# Substitutions in a nanobody against an ArsR/SmtB metalloregulator

The target was a bacterial metalloregulator, a transcription factor of the ArsR/SmtB family.

Target sequence: MVNYLAGLDAVFLALADPTRRGMIERLSRGPATVGELGRPFAMTKPAITKHVRTLEQVGLVRRERIGRIHRCTLAPEAMRDAEEWIERHRRFWKSSLDRLTRHVESGDKLTLALTEERDE

Starting nanobody binder, numbered sequentially along the chain: QVQLVESGGGSVQAGGSLRLSCAASGQIDDNYNLGWFRQAPGKEREGVAALLTALGAAYYADSVKGRFTVSLDNAKNTVYLQMNSLKPEDTALYYCAALDVRLNGFPIEENFQYWGQGTQVTVSA

Co-folded model of the target and the binder:
């Protein structure tokens, strides 16, 4: 198994593209075909398909059959992993700044230590 | 449907190198994530490397990062695992695997549908 951090790298790399972020935004409102996902963009069908395939390869998008039609849906597991990483670091910085603010006159200079991420 | 056959395993002393090959019977394209897994005696199978072809990126287990390189030769329809600076801990049966991303692309072991039979790598101290 490729480890969790390698999967996270893949997700962030996939999201570093505005076309793919636009597709994610559209899918947050419900399932869509590849054609529907491509409609807002001035791109060839092969180019649209490549973007969708990239999202599939990192596990952000899956296809499901609804009747005779294949539609893309968001796969929440990979997105949640990215959200958790961002939230963990946001909590860390907020918590560290609060501790630094309270102790700045105490001379506690370079002992900012990582603390438990659960206590936000 | 894809069939996978590994080769290139063998015995080597620590610090040595080996290159594993995985020949595929079907065309490997952007519909597949490609992976190498290994199983040491008495241990669970673990992922070693993954190649996400549409994204154009390769990913590695921490234990092999910097020592192993995965690649694909489209003309030969063959996946390679170059293993350098081998350690006794790398001793295992190595499997090539492929995952059809249209089904579920997340590159964890349970999503890989096609597996080779494995090739043995033994690294002596």
């Amino acid at each position: 198994m490729v480890n969790y951090l390698a999967g996270l790298d893949a997700v962030f790399l996939a999201l570093a593209d505005p076309t793919r972020r636009g597709m994610i935004e559209r899918l947050s409102r419900g399932p869509a075909t590849v054609g529907e996902l491509g409609r807002p963009f001035a791109m060839t069908k092969p180019a649209i398909t490549k973007h969708v395939r990239t999202l599939e390869q990192v596990g952000l998008v899956r296809r499901e059959r609804i009747g005779r039609i294949h539609r893309c849906t968001l796969a929440p597991e990979a997105m949640r992993d990215a959200e958790e990483w961002i939230e963990r670091h946001r909590r860390f910085w907020k918590s560290s700044l609060d501790r630094l603010t309270r102790h700045v006159e105490s001379g506690d200079k370079l002992t900012l230590a990582l603390t438990e991420e659960r206590d936000e | 449907q894809v069939q996978l056959v590994e080769s290139g395993g063998g015995s080597v002393q620590a610090g040595g190198s080996l290159r594993l090959s995985c020949a595929a019977s079907g065309q490997i394209d952007d519909n597949y994530n490609l992976g190498w897994f290994r199983q040491a005696p008495g241990k669970e199978r673990e992922g070693v490397a993954a190649l996400l072809t549409a994204l154009g990126a390769a990913y590695y287990a921490d234990s092999v990062k910097g020592r192993f390189t995965v690649s694909l030769d489209n003309a030969k329809n063959t996946v390679y695992l170059q293993m350098n600076s081998l350690k006794p801990e790398d001793t295992a049966l190595y499997y090539c695997a492929a995952l059809d991303v249209r089904l579920n692309g997340f590159p964890i072991e349970e999503n890989f549908q096609y597996w080779g039979q494995g090739t043995q790598v033994t690294v002596s101290a």

Every structure here was predicted and every binding outcome inferred from those structures, with nothing measured.

## The loops around target Q57

In the first step, when N33→M and T53→Q went into the binder, predicted affinity fell sharply. Both original residues had hydrogen-bonded to Q57, on a target helix, N33 from CDR1 and T53 from CDR2. Methionine lacks asparagine's amide and glutamine reaches farther than threonine, so either may have upset those bonds, though the variant could not be placed reliably.

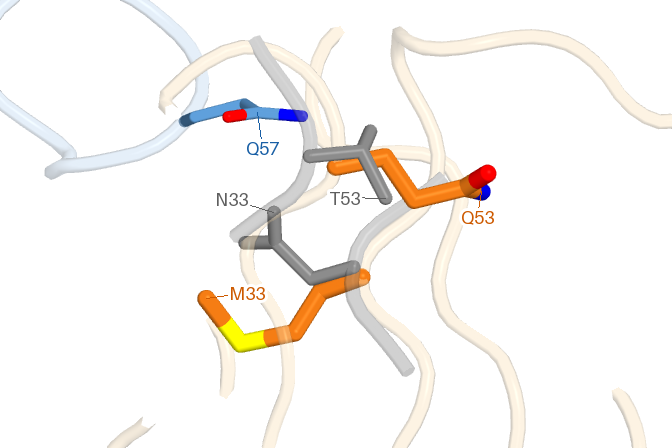
N33→M and T53→Q overlaid on the earlier pose near target Q57, with old side chains gray, new ones orange and target residues blue. Only one of the repeated predictions is pictured each time, with dashes for its possible hydrogen bonds; the text follows the consensus of the predictions, so the two can differ.

N33→Y with V101→I, again in the starting design, was expected to lower affinity greatly. V101, in CDR3, had rested against target E56 and Q57. No dependable binding mode emerged, but both replacements are larger, which suggested crowding around target Q57.

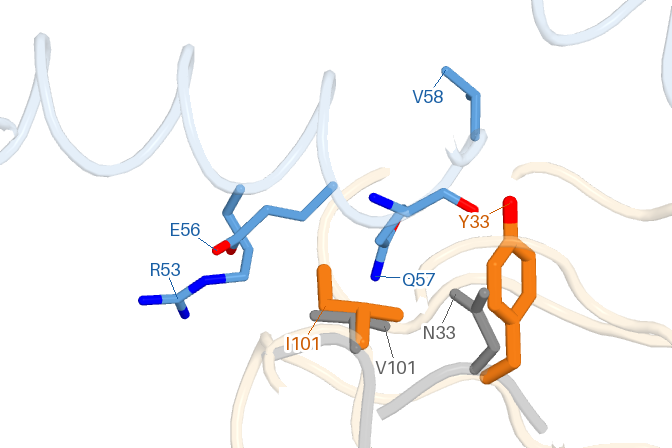
N33→Y and V101→I overlaid on the earlier pose, beside target R53, E56, Q57 and V58.

## CDR2 and the interface rim

What L52→Y and N104→S did, basically, was cut predicted binding severely. Binder L52 had lain against target Q57, while N104 in CDR3 only grazed target R62. Tyrosine may have been too bulky for the leucine's place, although the model gave no trustworthy arrangement to check.

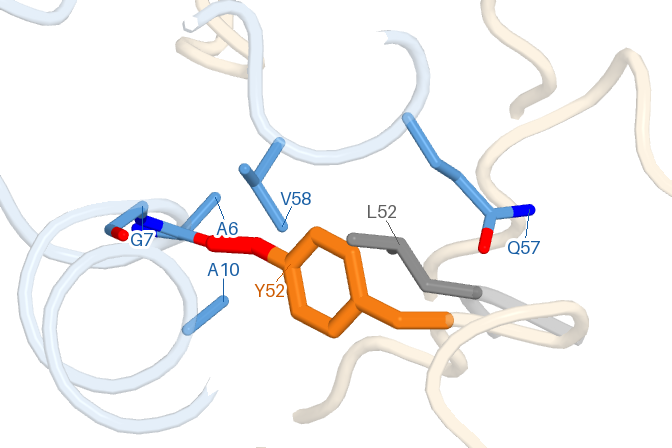
L52→Y near target A6, A10, Q57 and V58.

When L55→I and N104→G were introduced, predicted affinity fell, and the binder's position became uncertain. L55, in CDR2, had nestled among target A10, L13, A14 and T54. Isoleucine is also hydrophobic but branches closer to the backbone, so it may have fitted this largely nonpolar patch less well.

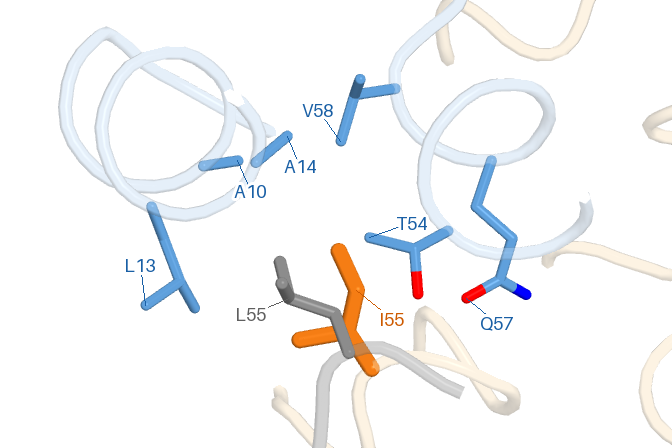
L55→I among target A10, L13, A14 and T54.

Y59→R with R102→E was expected to weaken binding substantially. Binder Y59 had covered target A6, D9 and A10 and hydrogen-bonded to the A10 backbone, whereas R102 only skimmed target E56 and R63. Losing an aromatic ring against the helix was a plausible cost, but the new contacts could not be established.

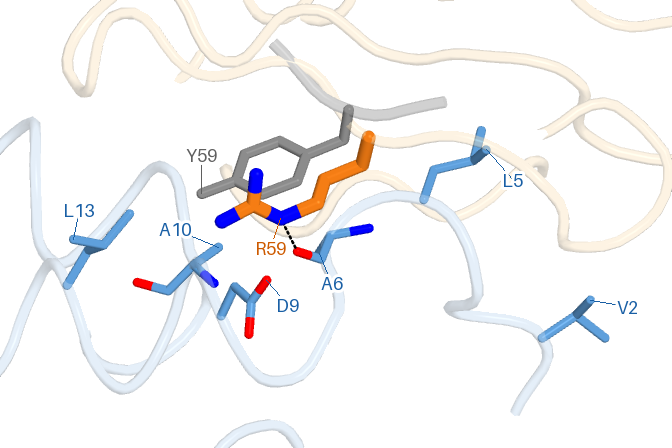
Y59→R beside target L5, A6, D9 and A10.

The effect of L52→Y paired with N104→G was a large drop in predicted binding, with no convincing complex. Tyrosine at binder position 52 had now fared badly with different partners, supporting the idea of limited room beside target Q57. Both variants also removed N104, however, so neither isolated the tyrosine.

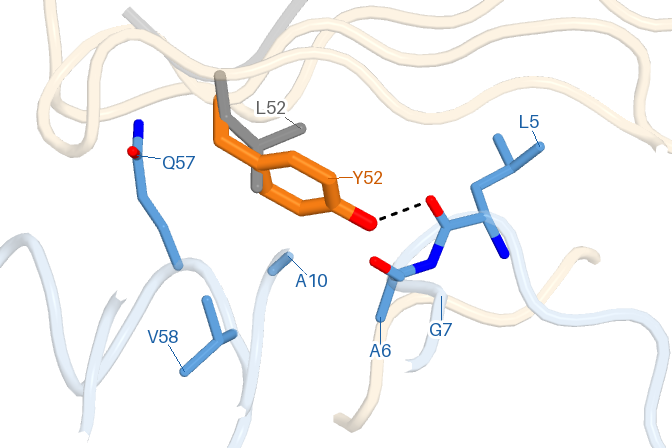
L52→Y with target L5, A6, A10, Q57 and V58.

When D30→S and Y59→R were combined, predicted affinity dropped steeply and the binding geometry was unresolved. D30, in CDR1, had leaned on target R53 and bonded through its backbone to target Q57. Serine removed a negative charge beside that arginine, which may have compounded the loss of the Y59 ring.

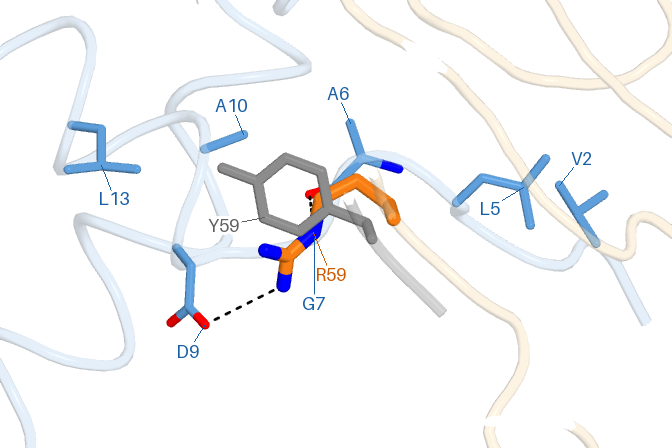
Y59→R near target A6, D9, A10 and L13.

## CDR3 and its target neighbors

R102→K with G105→R was expected to reduce affinity markedly, so the starting design remained the current lead. Both binder positions had made only glancing contact, G105 with target E56, Q57 and G59. Replacing glycine adds bulk and restricts the backbone, which might have distorted CDR3, though no reliable structure was available to show it.

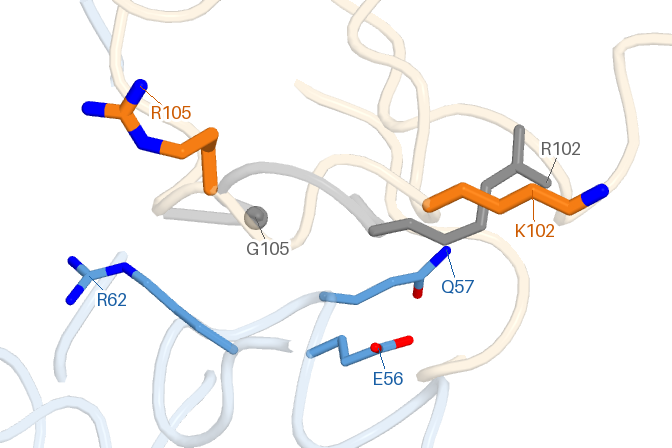
R102→K and G105→R overlaid on the earlier pose, near target E56, Q57 and R62.

What F106→R and I108→T did was boost predicted binding, and this variant became the current lead. Binder F106 had touched only target A78. Arginine kept that contact, extended along target Y4 and E77, and formed a salt bridge with D81. T108 met target Y4, where isoleucine had had no lasting partner, and binder R102 gained packing and a backbone hydrogen bond with target R63. A long, positive side chain plausibly suited the acidic helix, although the gain belonged to the pair.

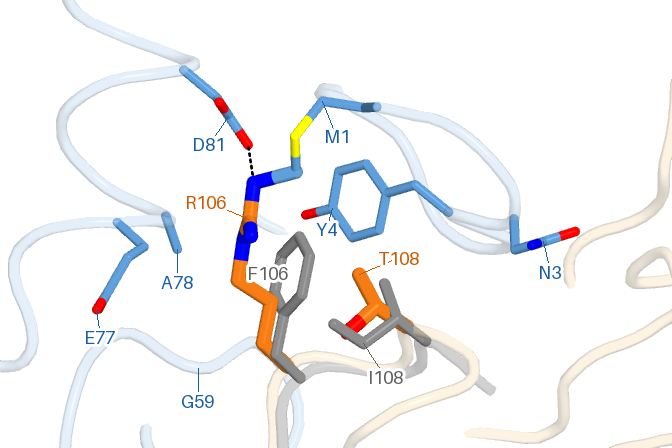
F106→R and I108→T with target Y4, E77, A78 and D81.

When R102→E and N104→G were added to that lead, predicted affinity rose, and both were carried forward. Binder R102 had placed a positive charge beside R63, on a target strand. Glutamate stayed against R63 and formed a salt bridge, though the backbone bond was absent from this model. G104 had no steady contact. Elsewhere, binder D30 gained a salt bridge to target K50, L52 reached target A6, and the A54 backbone bonded to target T54.

Complementary charge was a likely contributor. Both substitutions had appeared in losing pairs, hinting that their earlier partners caused those losses, or that they needed the remodelled CDR3.

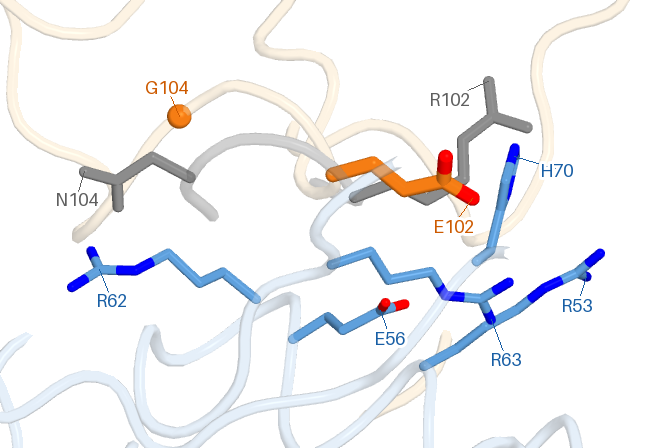
R102→E and N104→G near target R53, E56, R62 and R63.

## The target's helical surfaces

L55→I with A57→F in the binder was expected to lower affinity far below that of the current lead. Binder A57 had only brushed target L13, part of the patch occupied by L55. The variant could not be positioned with confidence. A poor isoleucine fit would match both losses involving L55→I, but the large phenylalanine might also have interfered.

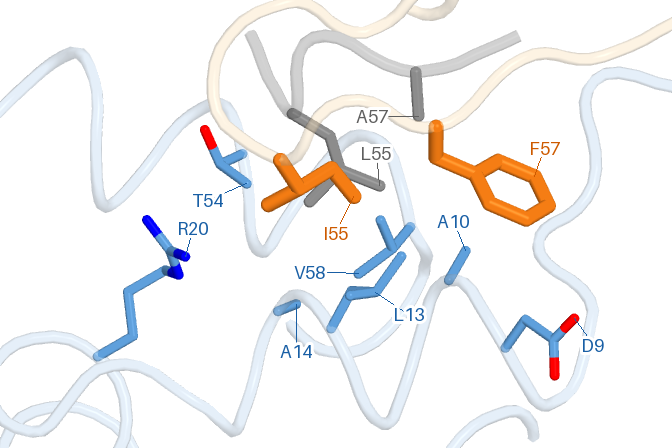
Binder L55→I and A57→F beside target A10, L13, A14 and T54.

What D30→E and R106→K did, despite preserving both charges, was reduce predicted binding drastically. Binder D30 had held a salt bridge to target K50, contact with R53 and a backbone bond to Q57, whereas the longer glutamate scarcely engaged them. K106 kept the bridge to target D81 and touched Y4 and A78, but left E77. The larger visible disruption was at position 30, suggesting that length mattered there as well as charge.

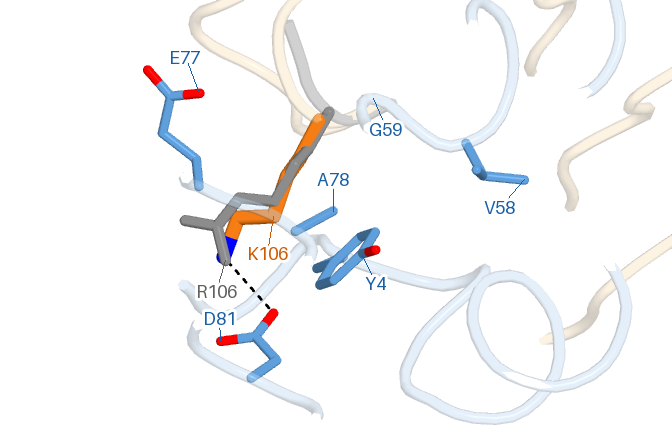
R106→K with target Y4, E77, A78 and D81.

When G35→N and A57→Q went into the binder, predicted affinity increased, making this the current lead. The binder's new Q57 settled against target L13, probably because glutamine reaches farther than alanine. Position 35, in CDR1, had no persistent target contact before or after, so any contribution from it was unexplained. Binder R106 gained a hydrogen bond to the target E77 backbone, while A54 lost its packing and L55 its backbone bond with target Q57.

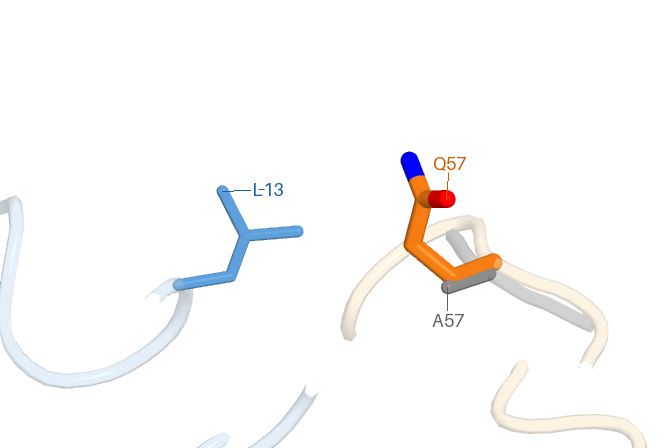
Binder A57→Q beside target L13.

## Backbone contacts and the acidic patch

L103→R with N111→S was expected to lower affinity relative to the current lead. Neither original CDR3 residue had engaged the target consistently, and S111 did not either. The R103 backbone bonded to target R62, and binder L55 and G105 gained backbone bonds too. However, E102 lost its packing against target R53, and R106 its bond to target E77. The loop may have shifted at the expense of more useful interactions.

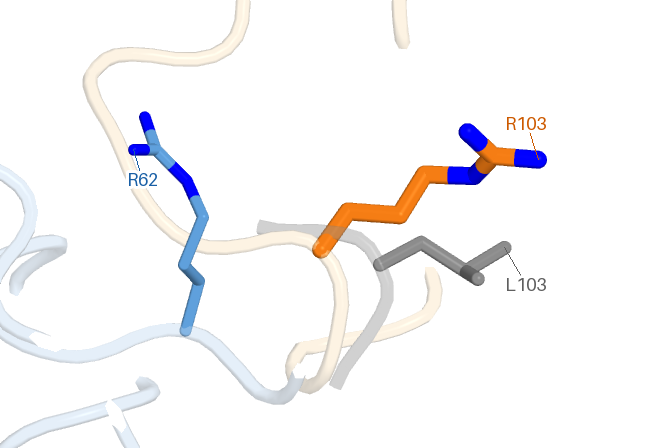
L103→R beside target R62.

The result of T53→I with R106→K was much weaker predicted binding. Isoleucine kept the backbone bond to target Q57 but lacked the hydroxyl for threonine's side-chain bond. Lysine again bridged to target D81, without arginine's bond to the E77 backbone. Among other shifts, binder D30 traded its salt bridge with target K50 for one with R53. Either substitution could have caused the loss, which new bonds from binder N33 and L55 to target Q57 did not offset.

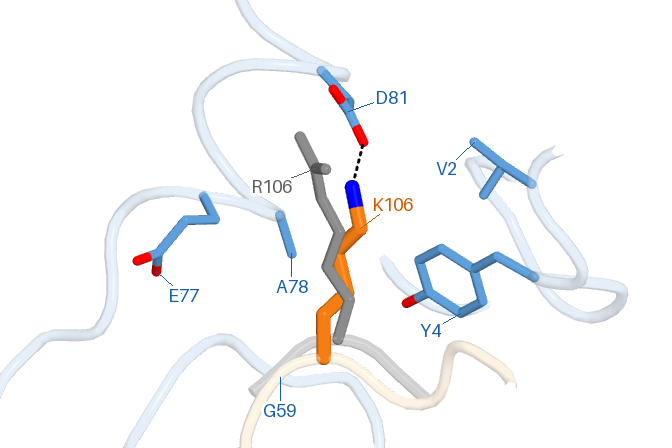
R106→K near target V2, Y4, E77, A78 and D81.

## The whole interface

The best design carried G35→N, A57→Q, R102→E, N104→G, F106→R and I108→T. It was predicted to bind far better than the starting nanobody, with a confidently modelled interface.

Final sequence: QVQLVESGGGSVQAGGSLRLSCAASGQIDDNYNLNWFRQAPGKEREGVAALLTALGQAYYADSVKGRFTVSLDNAKNTVYLQMNSLKPEDTALYYCAALDVELGGRPTEENFQYWGQGTQVTVSA

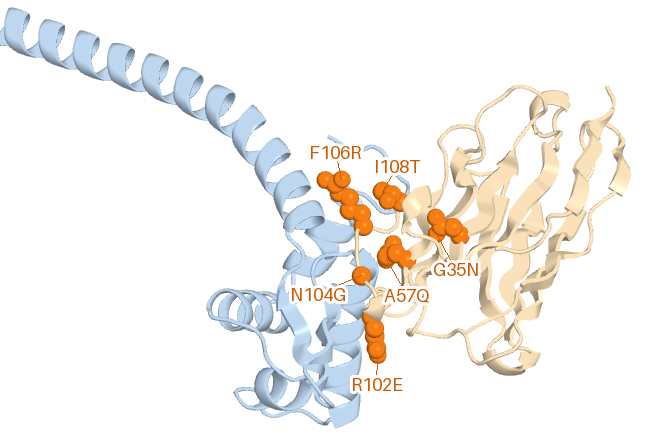
The final complex, with the target pale blue, the binder pale orange and side chains that differ from the start as orange spheres.

The predictions favored keeping the binder's original core: small polar N33 and T53 bonding to target Q57, compact L52 and V101 beside it, L55 in the nonpolar patch, aromatic Y59 over target A6 to A10, and short, acidic D30 near target K50. Around that core they favored complementary charges, with glutamate at 102 facing target R53 and R63 and arginine at 106 facing target E77 and D81. Binder T108 and Q57 added contact with target Y4 and L13, respectively.

They disfavored variants that added bulk or removed hydrogen-bonding groups around target Q57, or put arginine at binder position 59 or 105. Even the conservative L55→I, D30→E and R106→K appeared only in designs with weaker predicted binding. Because every step changed a pair of residues, each preference for a single position remained an inference.